# A nanobody against a Chryseolinea lipocalin-like protein

The starting design was a 121-residue nanobody that sat across several strands and their adjoining loops on a lipocalin-like domain-containing protein from Chryseolinea. All structures and outcomes described here came from computation, and none was measured in an experiment.

Target sequence: MKHLNRVFTLLILVSAALSFNGCKKDENKQSEEETQLNKLKSDQWTLTSAADPSDRTAEYPGMKLTISGNFTEGGTYHYTSTATSWPSVSPWKKEDDWKFQPAAISSGIVRQSDLQAMDYTLSNSDKTLTIHFTYSGPGFNNGRTESVEGDWTFVFTRP

Starting nanobody: QVQLVESGGGLVQAGGSLRLSCAASGFTISWSIMYWYRQAPGKEREWVAAIDPDGELARYADSVKGRFTISRDNAKNTVYLQMNSLKPEDTAVYYCNVTAWRPGGRSIPYWGQGTQVTVSA

Backbone model:
């Protein structure tokens, strides 16, 4: 984390690094980032729809999403995805690192391999995860097609 | 009012270099991932490069890796794209882009007007 985060976080991180031993706040209260991470890690997610905005759900049969990683403020987390089959080119990378968007912890994430910014929303008592992003890249999984660009929404649910 | 203004485009011979600049106003870029895109005639806009808020991590499309370098100067609120070993295939309008999040809302993309880069054989 860097210059503006570091100036703001420098005051907090210097304070935090020097005083986190015995700080009561760390023991009893989760930060917003830890709270959101715990919600995302709470269970495996099952895809219920994908669209660009045309319905593409059938291209991702049986897709599951798993979030992992130990909480650290400003940390880098991981996700893995499985599906019965995958389209030859997709805006969704099967596995990647990701981070919360620091200016928007509860609504923004960033995939690290291409720094793709994404909106995320938890709804239905945190049992529905909606990920939305505008994609203009060449896609993943190889294969040459020009039609993976779009305004994509992936909706997942958990029990 | 968020604005992004690109400059530094022009006509250059293959093998040459150009440096693009993107000056931001109406917000500070220090918290934002900054992006370069390009659009060649008759093609869809494609991503070129991205740089994280503090400039320590940069990512590139395969077609430009090793030739292009994205950088930022947060004190000047400006992002750069150094383009070396230019090829005719790099001919395009180059756009600077940022995504901003507002409280309780979806992210909003902001685009500059673009700057033309033309690479002659």
């Amino acid at each position: 984390m860097k210059h503006l985060n570091r100036v703001f976080t420098l005051l907090i991180l210097v304070s935090a690094a020097l005083s986190f031993n015995g700080c009561k706040k760390d023991e009893n209260k989760q930060s917003e980032e830890e709270t959101q991470l715990n919600k995302l890690k709470s269970d495996q997610w099952t895809l219920t729809s994908a669209a660009d905005p045309s319905d593409r759900t059938a291209e991702y049969p049986g897709m599951k999403l798993t979030i992992s990683g130990n909480f650290t403020e400003g940390g880098t987390y991981h996700y893995t995805s499985t599906a019965t089959s995958w389209p030859s080119v997709s805006p969704w990378k099967k596995e990647d690192d990701w981070k919360f968007q620091p200016a928007a912890i509860s609504s923004g994430i960033v995939r690290q391999s291409d720094l793709q910014a994404m909106d995320y929303t938890l709804s239905n008592s945190d049992k529905t995860l909606t990920i939305h992003f505008t994609y203009s890249g060449p896609g993943f999984n190889n294969g040459r097609t020009e039609s993976v660009e779009g305004d994509w929404t992936f909706v997942f649910t958990r029990p | 009012q968020v604005q992004l203004v690109e400059s530094g485009g022009g006509l250059v011979q293959a093998g040459g270099s150009l440096r693009l600049s993107c000056a931001a106003s109406g917000f500070t870029i220090s918290w934002s991932i900054m992006y370069w895109y390009r659009q060649a005639p008759g093609k869809e806009r494609e991503w070129v490069a991205a740089i994280d808020p503090d400039g320590e991590l940069a990512r590139y499309a395969d077609s430009v890796k090793g030739r292009f370098t994205i950088s930022r100067d947060n004190a000047k609120n400006t992002v750069y794209l150094q383009m070396n070993s230019l090829k005719p295939e790099d001919t395009a309008v180059y756009y600077c882009n940022v995504t901003a999040w507002r409280p309780g809302g979806r992210s909003i993309p902001y685009w500059g007007q673009g700057t033309q880069v033309t690479v002659s054989a």

Residues are numbered sequentially along each chain, without an antibody numbering scheme. In the binder's CDR1, Trp31 rested on target Pro102, Ile33 on Val110 and Leu115, and Tyr35 hydrogen-bonded to the backbone of Leu115 and Ala117. From CDR2, Arg59 lay along target residues 112–115. In CDR3, Trp101, Arg106 and Ser107 gathered around target Asp119. The framework also touched the target, with binder Glu44 near the like-charged Glu149.

Substitutions were always made in the binder, and each variant was built on and compared with the incumbent, the best design up to that point.

## CDR1 and the Leu115 strand

The first variant combined Trp31Gln, Tyr35Asp and Leu57Phe. Trp31 had covered target Pro102, Tyr35 had bonded to the strand backbone, and Leu57 had grazed Gln112 and Leu115. Predicted binding was far weaker, and the nanobody could not be placed with confidence. A short aspartate probably could not reach the tyrosine's partners, although any of the substitutions may have contributed.

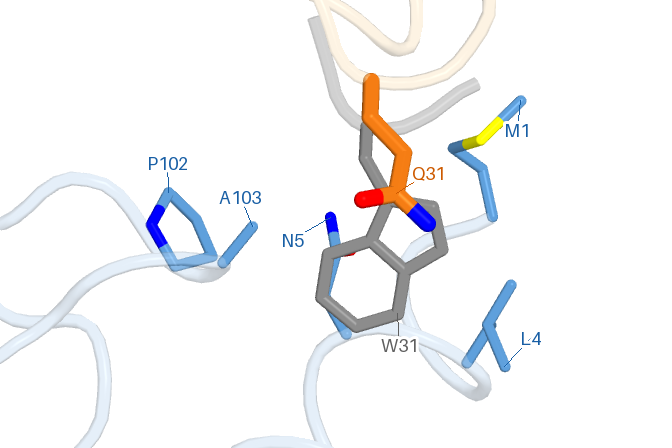
Trp31Gln near target Pro102 and Ala103, with the old side chain in gray, the new one in orange and target residues in blue. Dashes in these pictures mark polar contacts in a single prediction; the discussion ignores those that don't recur across predictions.

Ile33Val removed one carbon from a side chain packed against target Val110 and Leu115. Predicted affinity rose, and this variant became the incumbent. Valine kept both contacts, while binder Trp31 gained a backbone hydrogen bond to Gln101 and binder Thr99 met Ala117. The smaller residue may have let its neighbors settle closer.

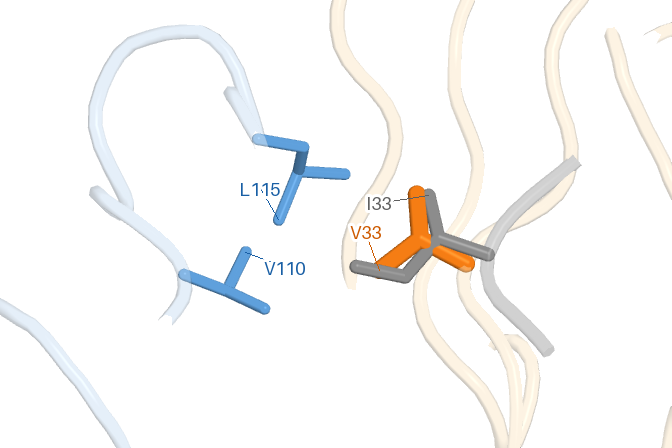
Ile33Val beside target Val110 and Leu115.

Trp31Asn, Ser32Ala and Arg102Tyr came next. Trp31 had packed against target Pro102 and Ala103, Ser32 had brushed Gln101, and Arg102 had no lasting partner. The variant scored below the incumbent. Asn31 kept the backbone bond and Ala103 but left Pro102, and Tyr102 only skimmed target Ser107. Binder Thr99 and Arg106 also lost their packing on Ala117 and His132, so thinner packing overall may explain the drop.

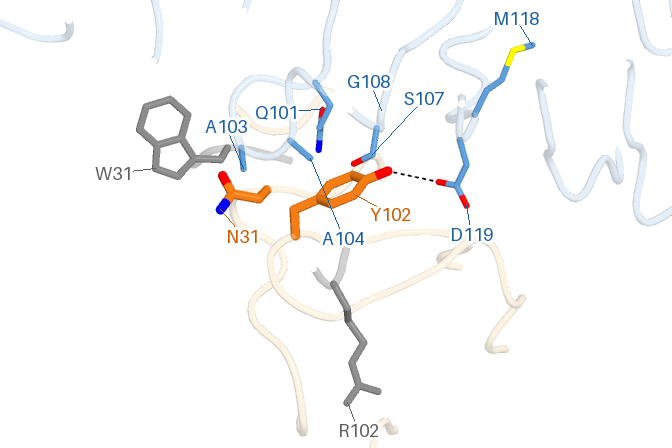
Trp31Asn and Arg102Tyr, with target residues including Gln101, Ala103 and Ser107.

## The backbone from Gln112 to Ala117

Tyr35Phe, Asp52Val and Arg59Asn altered three residues around target Leu115. Tyr35 had bonded to the strand, Asp52 had leaned on Leu115, and Arg59 had bonded to the backbone of Gln112 and Ser113. The modelled interaction became much weaker, with no reliable binding pose. Phenylalanine has no hydroxyl and asparagine lacks arginine's reach, so two sets of hydrogen bonds were plausibly lost together.

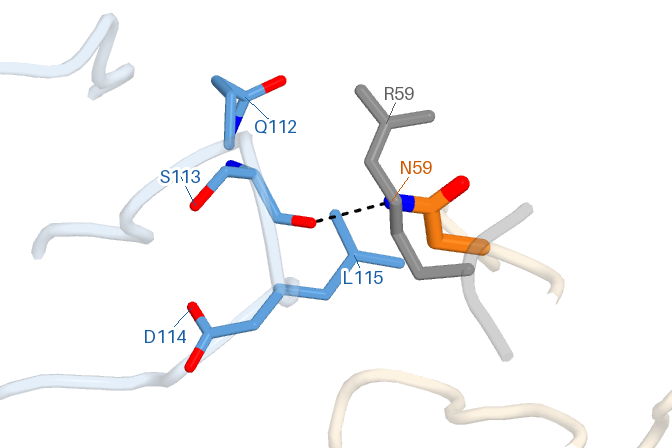
Arg59Asn beside target Gln112, Ser113, Asp114 and Leu115.

Another variant joined Tyr35Phe to Arg59Val and Ser107Asn. It changed the same two backbone-binding residues, along with the serine that hydrogen-bonded to target Asp119. Predicted affinity fell steeply, and the pose was again uncertain. Disturbing three polar anchors was the likely cause, but their shares could not be separated.

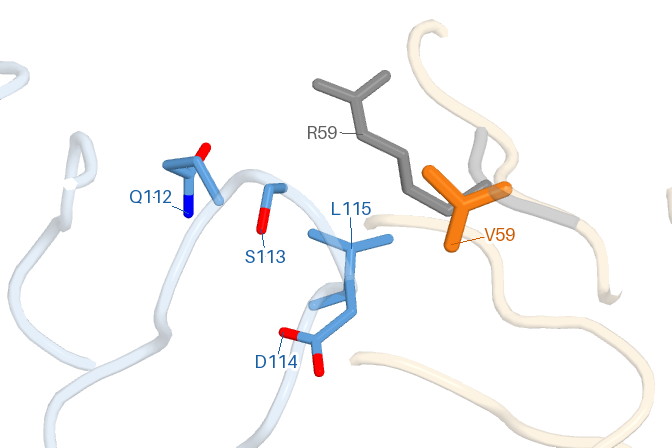
Arg59Val alongside target residues Gln112 to Leu115.

## CDR3, CDR2 and their target patches

Ala100Val, Trp101Phe and Gly105Lys all lay in CDR3. Ala100 and Gly105 had no stable contacts, whereas Trp101 packed against target Gln101, Ala104, Ser107 and Gly108 and hydrogen-bonded to Asp119 and the Ser107 backbone. Predicted binding was stronger, and all three were carried forward.

Phe101 gave up the hydrogen bonds but extended its packing to Ala117, Met118 and Asp119. Val100 stayed off the target and Lys105 grazed Asp119, while binder Val33 and Thr99 lost Leu115 and Ala117, respectively. A better fit of the smaller ring was a plausible reason for the gain, though it was never tested alone.

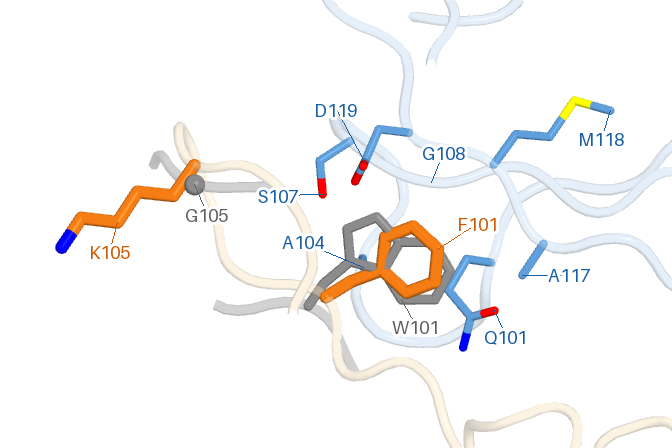
Trp101Phe and Gly105Lys, with target residues including Gln101, Ala117, Met118 and Asp119.

Asp52Leu put a hydrophobic side chain where the aspartate had rested on target Leu115. The modelled interaction got weaker. Leucine made the same contact, and binder Phe101 lost its packing on target Ser107. These contacts did not clearly explain the result, but aspartate may have helped shape CDR2.

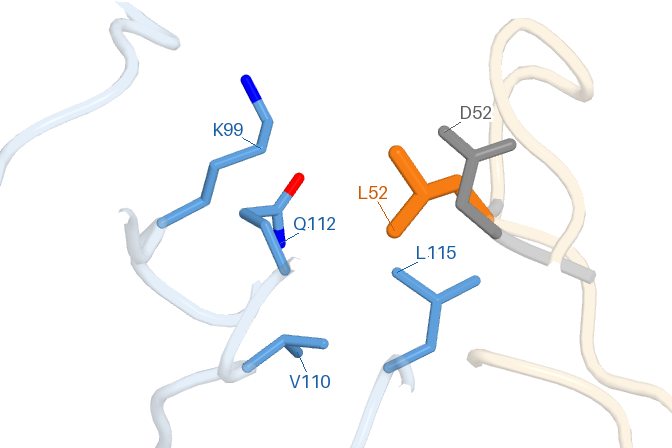
Asp52Leu near target Lys99, Val110, Gln112 and Leu115.

Asp52Leu was also tried with Trp31Val and Phe101Tyr, replacing the residue on target Leu115, the ring on Pro102 and Ala103, and the broadly packed CDR3 ring. This combination scored below the incumbent. Val31 kept only Ala103, Leu52 added Lys99, and binder Val33 lost Val110. Tyr101 bonded to the Met118 backbone but left target Ser107 and Ala117. The new contacts apparently did not repay the lost ones.

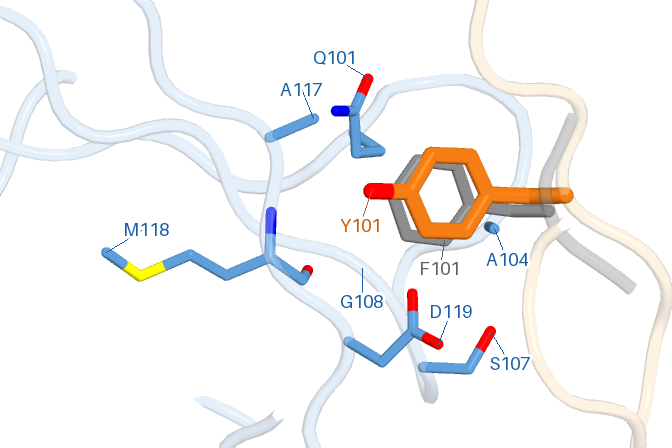
Phe101Tyr among target residues including Gln101, Ala117, Met118 and Asp119.

Lys105Arg exchanged one positive residue for another at a position that had only brushed target Asp119. Predicted affinity was essentially unchanged, and the incumbent stayed. Arginine found no consistent partner, suggesting that the position was peripheral.

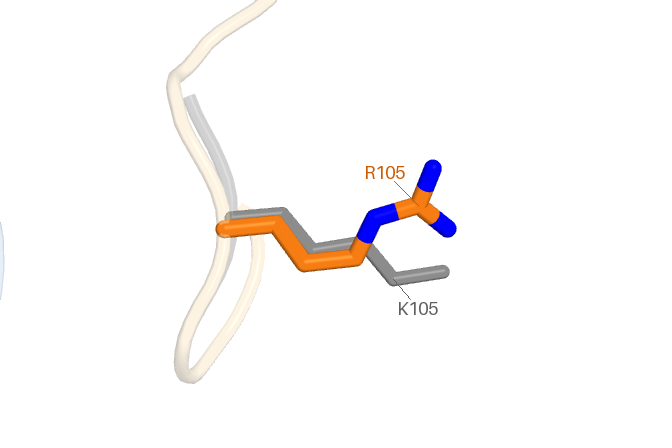
Lys105Arg, with no target residue near enough to be drawn.

Asp52Gly, Ala58Phe and Arg59Thr reworked CDR2. Asp52 had packed against target Leu115, Ala58 had grazed it, and Arg59 had spanned Gln112 to Leu115. Predicted binding was weaker. Gly52 and Phe58 hardly reached Leu115, and Thr59 kept only packing on Asp114. Binder Trp31 also lost its bond to Gln101, and Phe101 its contact with target Ser107. Gains elsewhere, including a bond from binder Tyr37 to Ser136, seemingly could not offset these losses.

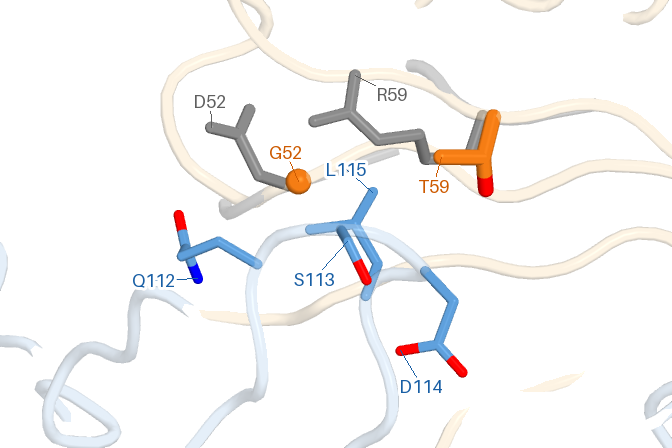
Arg59Thr and Asp52Gly beside target residues Gln112 to Leu115.

## Polar contacts along the Leu115–Asp119 strand

Ser107Gln lengthened the binder residue that had hydrogen-bonded to target Asp119 through both backbone and side chain. The variant scored far below the incumbent. Glutamine still touched Asp119 but made neither bond, and new packing of binder Trp47 on Asp114 did not compensate. Serine's short side chain probably let the hydroxyl and backbone engage the aspartate together.

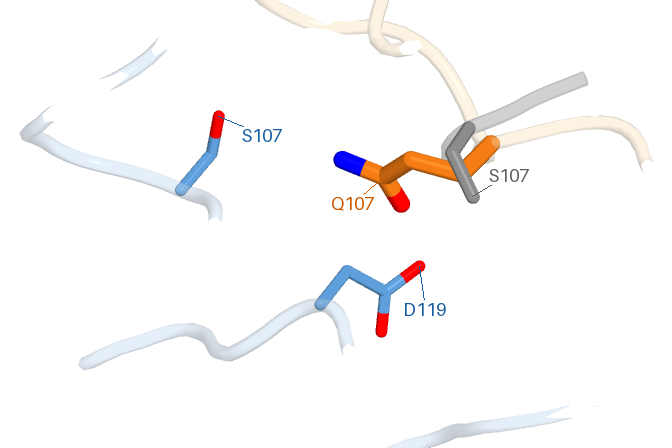
Ser107Gln in the binder, with target Ser107 and Asp119.

Tyr35Phe, now alone, removed just the hydroxyl that had bonded to the backbone of target Leu115 and Ala117. Predicted affinity dropped sharply. The ring packed against Leu115, as did binder Val33, but both hydrogen bonds were gone and Phe101 lost target Ser107. The target's backbone groups were probably left without a polar partner, which may also help explain the earlier variants carrying Phe35.

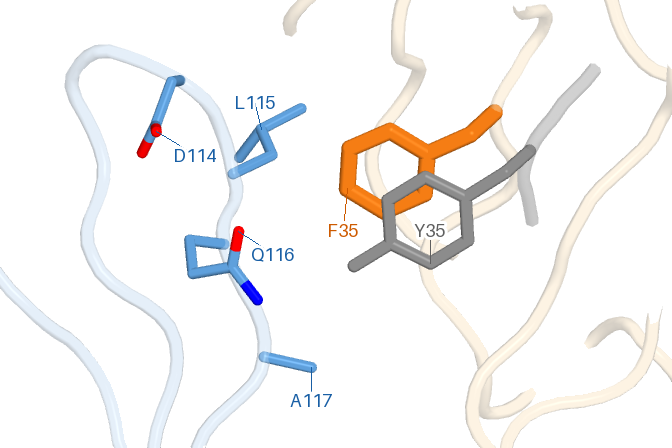
Tyr35Phe next to target Asp114, Leu115, Gln116 and Ala117.

## CDR1, CDR2 and the Pro102 loop

Trp31Arg, Ser32Asn and Tyr35His changed the ring on target Pro102 and Ala103, a light contact with Gln101, and the tyrosine bonded to the strand. The modelled interaction weakened. Arg31 bonded to the Pro102 backbone and kept Ala103, but lost the Gln101 bond, while Asn32 only grazed Gln101. His35 bonded to Leu115 but not Ala117. That surviving bond may be why the predicted loss was milder than with Phe35.

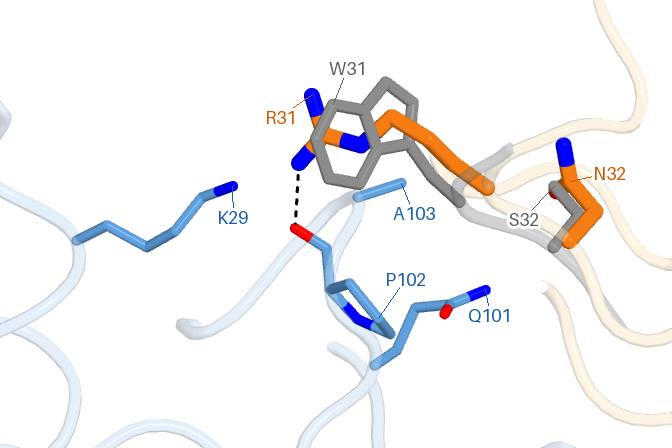
Trp31Arg and Ser32Asn near target Gln101, Pro102 and Ala103.

Ser30Arg, Trp31Asn and Pro53Trp were made together. Ser30 had no regular target contact, while Trp31 and Pro53 both touched target Pro102. Predicted binding was stronger, giving a new incumbent with all three substitutions. Trp53 spread across Lys99, Pro102 and Val110, Asn31 kept the contacts that Trp31 had made, and Arg30 stayed free. Asn31 had earlier appeared in a lower-scoring variant, so the broader packing at 53 was the likeliest source of the gain, although it was not isolated.

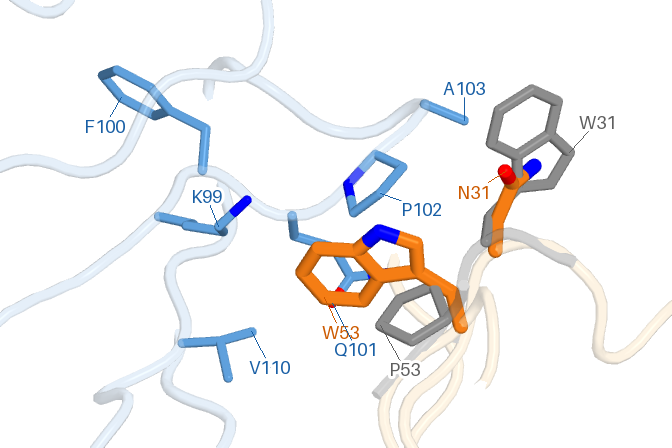
Trp31Asn and Pro53Trp, with target residues including Lys99, Pro102 and Val110.

Val33Leu, Gly104Ala and Lys105Asp followed. Val33 had packed against target Val110, Gly104 had skimmed target Ser106 and Ser107, and Lys105 had skimmed target Ser107 and Asp119. Predicted affinity fell. Leu33 added Leu115 and Ala117, but binder Asn31 lost Pro102, and Ala104 and Asp105 made only glancing contacts. The larger leucine may have displaced CDR1, or Asp105 may have been repelled by target Asp119.

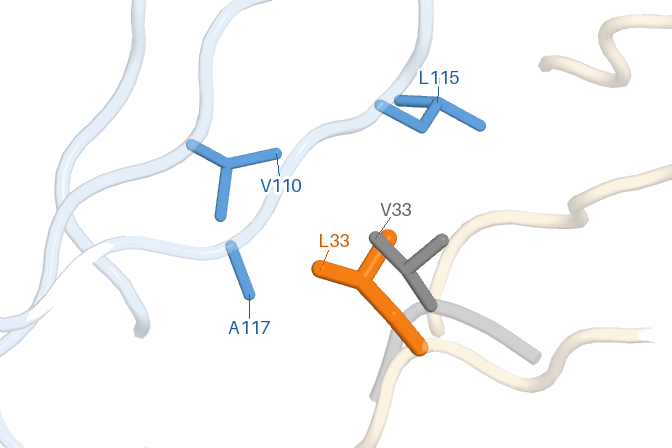
Val33Leu beside target Val110, Leu115 and Ala117.

## What the target wants from a binder

The best design carried Ser30Arg, Trp31Asn, Ile33Val, Pro53Trp, Ala100Val, Trp101Phe and Gly105Lys. It scored far above the starting nanobody, and its interface was predicted with confidence.

Best design: QVQLVESGGGLVQAGGSLRLSCAASGFTIRNSVMYWYRQAPGKEREWVAAIDWDGELARYADSVKGRFTISRDNAKNTVYLQMNSLKPEDTAVYYCNVTVFRPGKRSIPYWGQGTQVTVSA

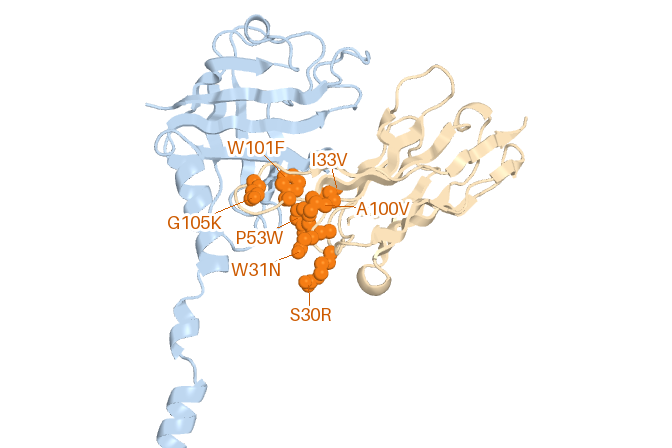
The whole final complex, with the target in pale blue, the binder in pale orange and side chains that differ from the start as orange spheres.

The predictions most clearly favored two polar anchors on the binder: Tyr35, whose hydroxyl reached the backbone of target Leu115 and Ala117, and a small Ser107, bonded to target Asp119. They also favored keeping Asp52 beside Leu115 and the long Arg59 against the Gln112–Ser113 backbone, although Arg59 was only ever changed alongside other residues.

Around these anchors, the predictions favored a compact valine at 33 against target Val110. With less certainty, they favored phenylalanine at 101 between target Gln101 and Asp119, and a large aromatic at 53 over Lys99, Pro102 and Val110, paired with asparagine at 31. Position 105 accepted either lysine or arginine.

The changes to avoid, on these predictions, were removing the hydroxyl at 35, lengthening the side chain at 107, making 52 hydrophobic and probably shortening 59. Extra packing did not make up for lost hydrogen bonds at the polar anchors.